# Fitting a minibinder to a DUF5615 domain

How can a small protein cover exposed hydrocarbon while accommodating the charges around it? That is the problem on this DUF5615 domain-containing protein from a Chloroflexota bacterium, where leucine, valine and alanine sit among arginines on a largely helical surface.

The target sequence: MNIFVDENVPLQIVALLRAEGYQVEYVMRQVEDRIILENAYKQRALLITSDKDFERLVLDERKPTAGILLLRVSRTIPIRDRAKILVDVLKHRKNELQGAFTTLTEAIIDIRRPLP

The starting binder, two helices in 65 residues: SFDSMSHAEKVAYVRRRSESVIDRHEAALRAVANSPNASEEAFNRVYDAFEAEYRIIKSKQDRLH

This is the structural model for those sequences.
Amino acid sequence: MNIFVDENVPLQIVALLRAEGYQVEYVMRQVEDRIILENAYKQRALLITSDKDFERLVLDERKPTAGILLLRVSRTIPIRDRAKILVDVLKHRKNELQGAFTTLTEAIIDIRRPLP
Amino acid sequence: SFDSMSHAEKVAYVRRRSESVIDRHEAALRAVANSPNASEEAFNRVYDAFEAEYRIIKSKQDRLH
């Protein structure tokens, strides 16, 4: 699984994902969201972001994706614990994330698939 | 200094520093995980050690937008 993480996600989360053995590209936001999404799709990468604007691009505008995980775990939870929640989802729910728009909080995982 | 750099130089600097922090943080996490006496406190120390560097990088990233 290839993973893109954009810069609005803490660098410590990128470090943990790489330490767990994931192939992670760190993406600085020097281009528009639609270009980031396009590049992630070209690499068949899951895009992990805290930017809600990707919801519109995927669900409303129906732009292609290999999957988006919107990270919405509360910032009052330590980064280490937020990263553990994310790794647990990647380990146990991997197949459900493919092609889906997933919102992850400390309480729920909401998996949405755009219609063909 | 950072403030005297061109925009292109600032982007390259922040990208290089971000990757350096990530690589060093990853290596530190792996070292704790491979330790025979790994503990929650040891992992907490690694996260704390890199928090200041992350804050500096995040501040610079935000100024590039």

Every structure and binding outcome here is a prediction from modeled complexes, with nothing measured. Each design changes the working design, the best so far, and is compared with it.

1. Introducing phenylalanine in place of Tyr47 raises the binder's predicted affinity. On the binder's second helix, tyrosine rests against the target's Gln12 and Arg80. Phenylalanine keeps both and adds Leu16, Ile79 and Ala83, suggesting that the ring settles better into this nonpolar patch without its hydroxyl. The salt bridge to target Arg80 also passes from binder Glu40 to Asp48. This becomes the working design.

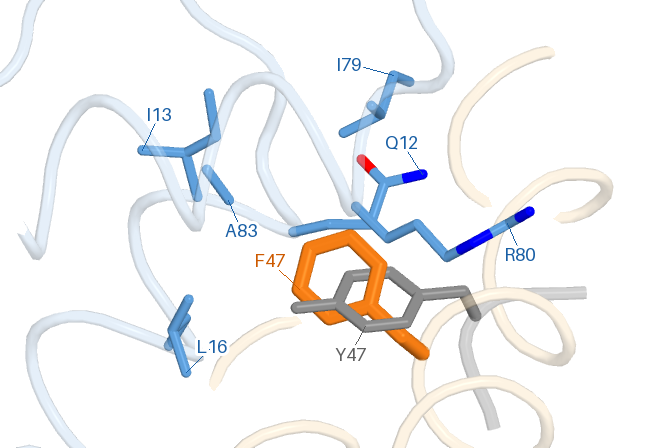
Phenylalanine in place of Tyr47 near target Leu16, Ile79 and Arg80, with the old side chain gray, the new one orange and target residues blue. The close-ups each come from a single predicted structure, whose polar contacts are dashed; only those that persist from model to model count as bonds in the text.

2. With glutamine in place of Ile22 and glutamate in place of Tyr54, predicted binding is far weaker. Ile22, on the first helix, nestles among the target's Leu11, Val14, Ala15, Arg18 and Tyr26. Glutamine hydrogen-bonds to Arg18 but loses Ala15 and Tyr26, while binder Glu54 gains hydrogen bonds and loses target Ile79. The new bonds apparently cannot repay the lost packing, though either change could be responsible.

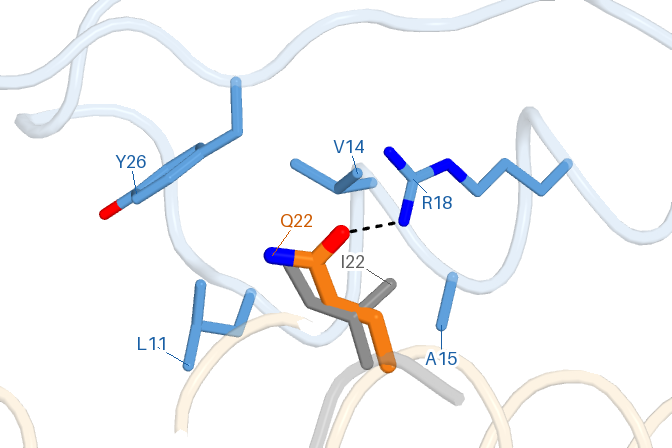
Glutamine in place of Ile22, with target Leu11, Val14, Ala15, Arg18 and Tyr26.

3. Were the binder to take on lysine in place of Ala12, expected binding would stay about the same. Neither side chain makes steady contact with the target from this first-helix position, so the added charge probably has little to act on. The working design keeps alanine.

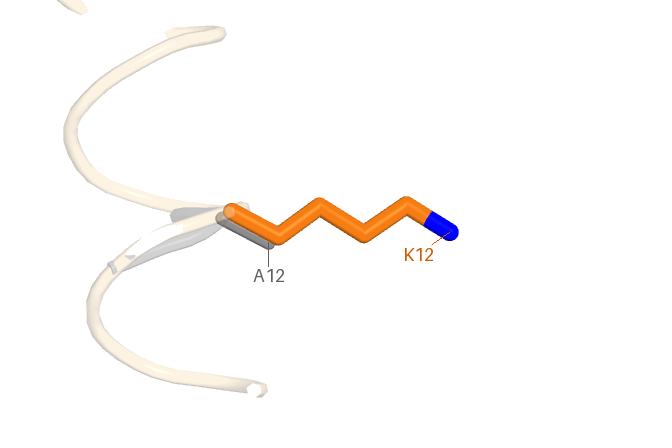
Lysine in place of Ala12, with no target residue close enough to draw.

4. Tyrosine in place of Leu29 and leucine in place of Asn44 make a looser binder in the model. Leu29 covers the target's Ala15, Leu16 and Ala19; tyrosine gives up Ala15 and hydrogen-bonds to Glu20. On the second helix, Leu44 still touches target Arg80 but cannot keep asparagine's hydrogen bond to Lys84. Either loss might matter, and both changes are dropped.

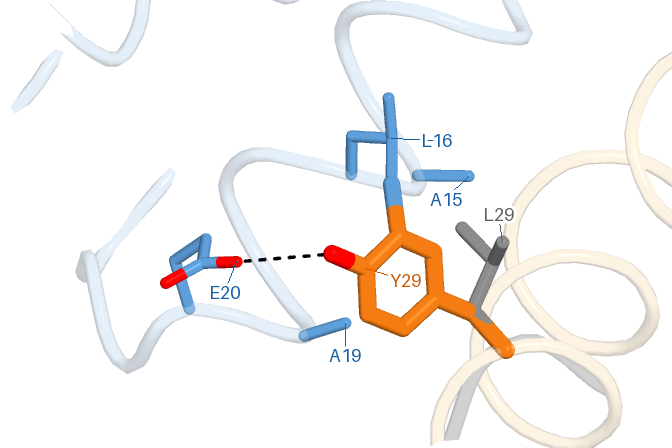
Tyrosine in place of Leu29, beside target Ala15, Leu16, Ala19 and Glu20.

5. Introducing leucine in place of both Phe47 and Ile57 lowers predicted affinity. Leu47 retains the target's Leu16, Ile79 and Arg80 but misses Gln12 and Ala83, and Leu57 only grazes target Leu11, which isoleucine packs against. Binder Asp48 also loses its salt bridge. Both positions remain nonpolar, so shape is the likely problem at one or both.

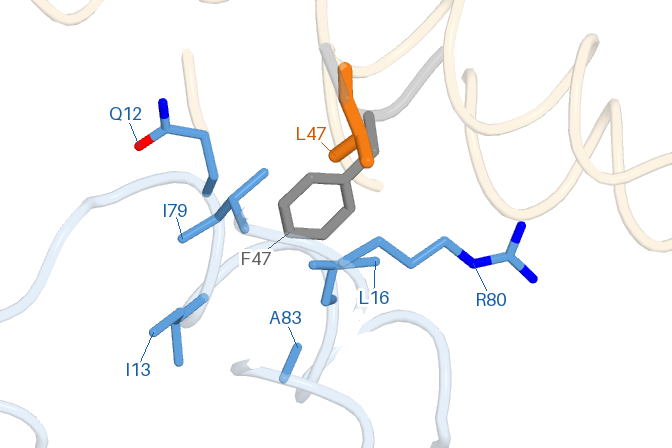
Leucine in place of Phe47, with target Gln12, Leu16, Ile79, Arg80 and Ala83.

6. With tryptophan in place of Asp23, computed binding is about as strong as in the working design. Aspartate forms a salt bridge from the first helix to target Arg18, whereas tryptophan finds no lasting partner. The bridge seems dispensable, perhaps because binder Glu19 also pairs with that arginine. Asp23 stays.

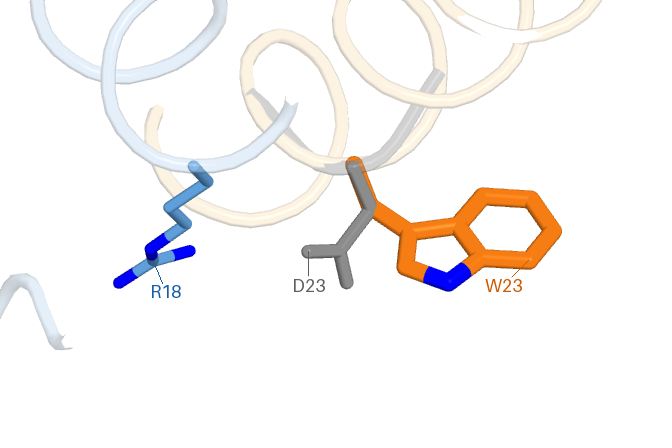
Tryptophan in place of Asp23, near target Arg18.

7. Were the binder to carry phenylalanine in place of Arg30 and aspartate in place of Glu51, predicted binding would hardly move. Arg30 hydrogen-bonds to the backbone of target Arg18 and leans on Ala19; phenylalanine does neither. Asp51 turns a glancing contact with target Gln12 into a hydrogen bond. The effects may cancel or both be small, and neither change is kept.

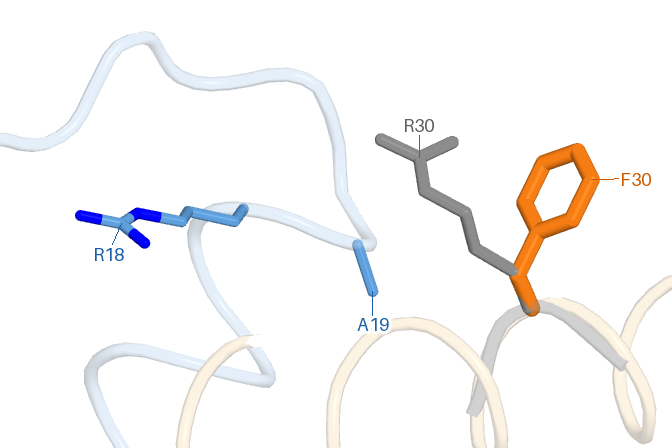
Phenylalanine in place of Arg30, near target Arg18 and Ala19.

8. Histidine in place of Glu26 is predicted to make a much looser binder. Glutamate lies across the target's Ala15, Arg18 and Ala19, while histidine touches only Arg18. Other first-helix contacts disappear too, including binder Ile22 against Arg18 and Ser18 against target Tyr26. The change appears to unsettle the helix's fit beyond its own position.

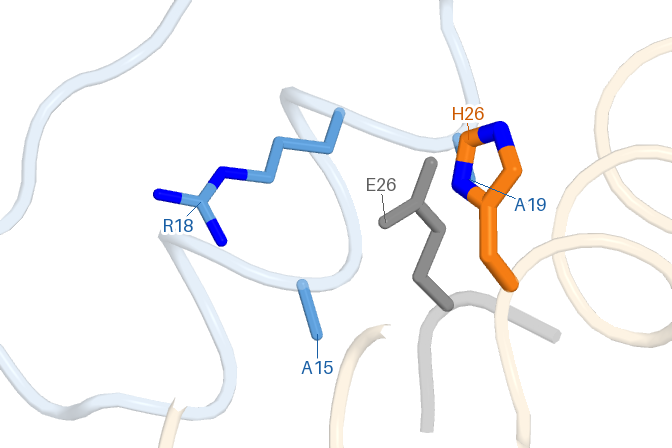
Histidine in place of Glu26, with target Ala15, Arg18 and Ala19.

9. Introducing aspartate in place of Ile22 and lysine in place of Arg30 sharply lowers predicted affinity. The model cannot place this binder reliably, leaving no new contacts to read. Forcing a charge into isoleucine's largely nonpolar seat is the plausible cause, especially since design 7 tolerates losing Arg30, but the changes are not tested separately.

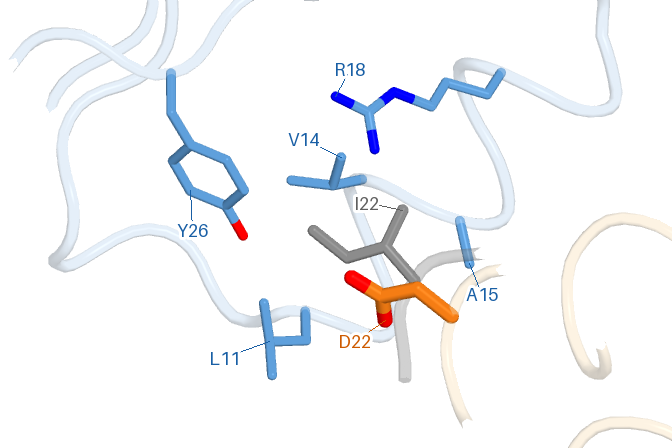
Aspartate in place of Ile22, with target Leu11, Val14, Ala15, Arg18 and Tyr26.

10. With arginine in place of Glu26, modeled binding is far weaker than in the working design. Again, no dependable arrangement of the complex emerges. Glutamate packs against target Arg18, so reversing its charge may bring repulsion, though there are no contacts to confirm this.

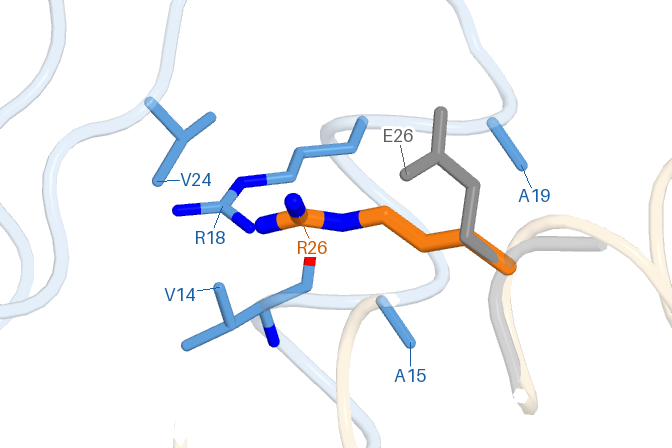
Arginine in place of Glu26, laid onto the earlier design's pose, near target Ala15, Arg18 and Ala19.

11. Were the binder to take on alanine in place of Glu26 and tryptophan in place of Ile57, the predicted result would be weaker binding. Alanine reaches only target Ala19, giving up Ala15 and Arg18, and tryptophan loses isoleucine's hold on target Leu11. The binder also sits differently on the target, making the cost hard to assign to either change.

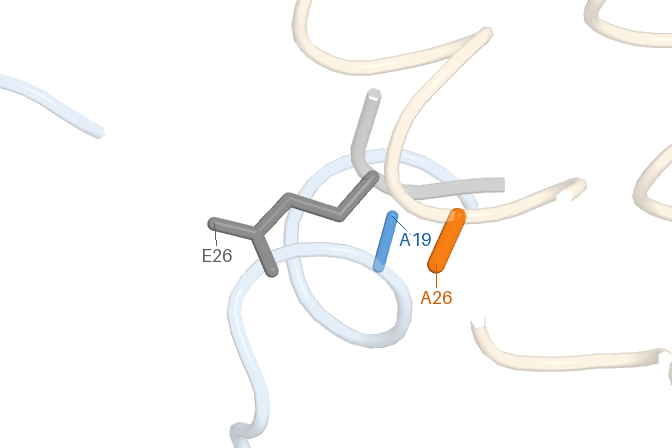
Alanine in place of Glu26 near target Ala19, with the old binder laid onto the new pose.

12. Tyrosine in place of His25 and phenylalanine in place of Glu26 are expected to make a far looser binder. Tyr25 preserves histidine's contacts with target Gln12 and Ala15, while Phe26 keeps Arg18 and Ala19 but loses Ala15. Farther along, binder Leu29 and Arg30 leave target Ala19, and Arg30's hydrogen bond breaks. The neighboring rings may together displace this end of the helix. The working design still carries only Phe47.

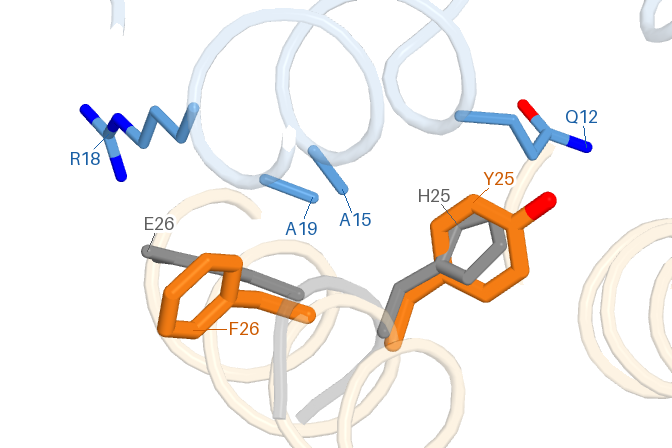
Tyrosine in place of His25 and phenylalanine in place of Glu26, with target Gln12, Ala15, Arg18 and Ala19.

13. Introducing methionine in place of both Val21 and Gln61 raises predicted affinity. Valine has no steady target contact, but the longer Met21 reaches from the first helix to target Leu11 and Gln12. Late in the second helix, Met61 trades glutamine's hydrogen bond with target Tyr26 for packing against Glu7. Flexible nonpolar side chains may fill these spaces better, though their separate contributions are unknown. Both join the working design.

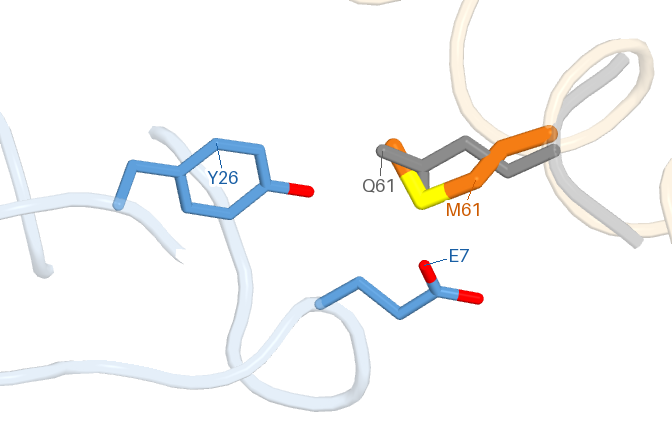
Methionine in place of Gln61, with target Glu7 and Tyr26.

14. With tyrosine in place of Glu26, predicted binding roughly matches the working design. Glutamate now contacts just target Arg18 and Ala19, and tyrosine keeps both, although binder Arg30 loses its backbone hydrogen bond. A negative charge therefore seems unnecessary in this background. The contacts do not fully explain why this ring fares better than earlier ones, and Glu26 stays.

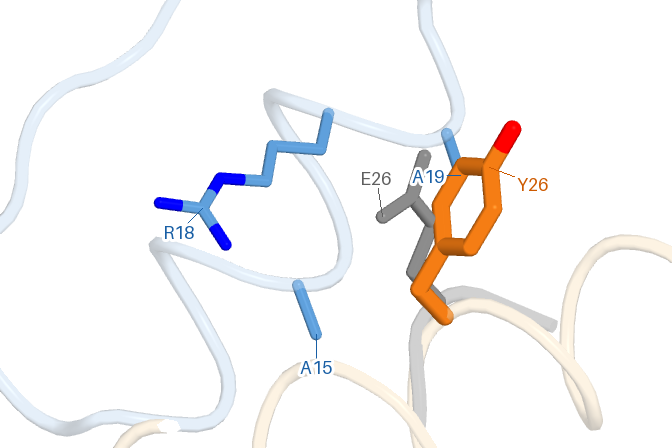
Tyrosine in place of Glu26, beside target Ala15, Arg18 and Ala19.

15. Were the binder to carry arginine in place of Glu19, computed binding would be essentially unchanged. This first-helix position loses its salt bridge to target Arg18 and gains no steady contact. Mirroring design 6, binder Asp23 may suffice as the arginine's partner. The change is set aside.

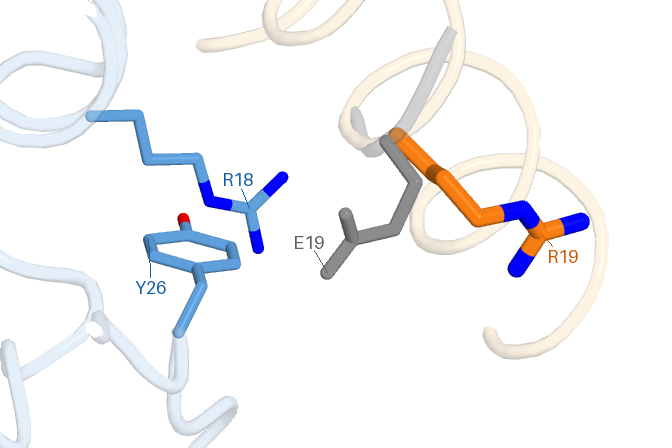
Arginine in place of Glu19, near target Arg18 and Tyr26.

16. Arginine in place of Tyr54 likely makes the binder neither tighter nor looser in the prediction. From the second helix, tyrosine covers the target's Pro10, Leu11, Gln12 and Ile79. Arginine retains the last two and hydrogen-bonds to Gln12, as the backbone of binder Phe47 now does. These bonds may offset the reduced packing. Tyr54 stays.

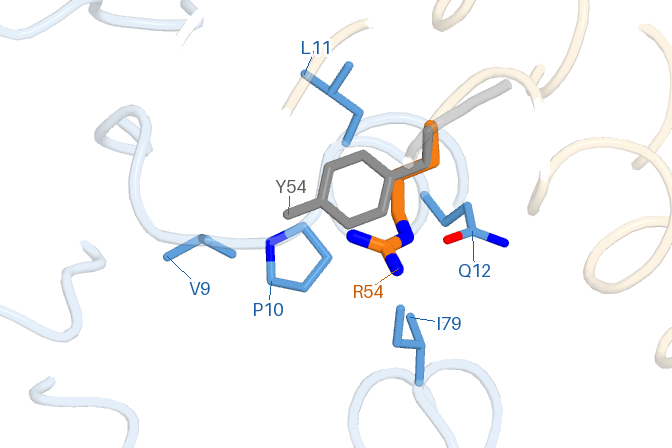
Arginine in place of Tyr54, with target Pro10, Leu11, Gln12 and Ile79.

The best overall is design 13, which carries Met21, Phe47 and Met61. It is predicted to bind far better than the start, with a confidently modeled interface.

Its sequence: SFDSMSHAEKVAYVRRRSESMIDRHEAALRAVANSPNASEEAFNRVFDAFEAEYRIIKSKMDRLH

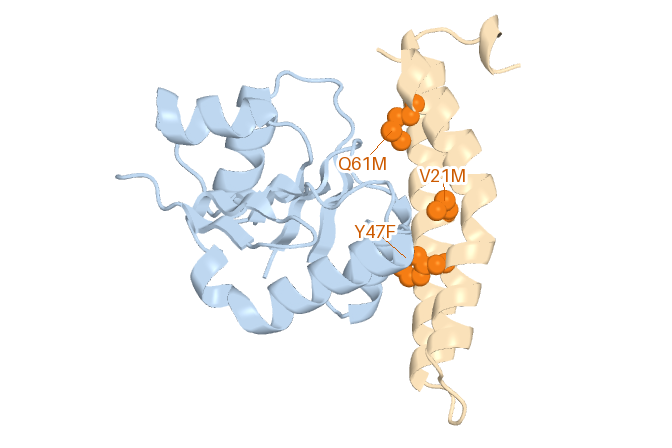
The final complex, with the target pale blue, the binder pale orange and side chains that differ from the start as orange spheres.

What does this target want? The predictions favor well-fitted nonpolar side chains over its Leu11, Ala15 and Leu16 and the surface around Ile79. On the binder, the clearest case is phenylalanine at 47. Methionines at 21 and 61 help as a pair, while Ile22, Leu29, Asn44 and Ile57 look worth preserving, although each is only replaced alongside another change.

Binder position 26 is selective, favoring a side chain that spans target Arg18 and Ala19 without disturbing the helix: glutamate, or tyrosine in the final background. There is more freedom at 12, at 54, where arginine can replace tyrosine, and at 19 or 23, whose salt bridges can each be spared. The predictions argue against histidine or arginine at 26, paired aromatic changes at 25 and 26, and polar side chains at 22.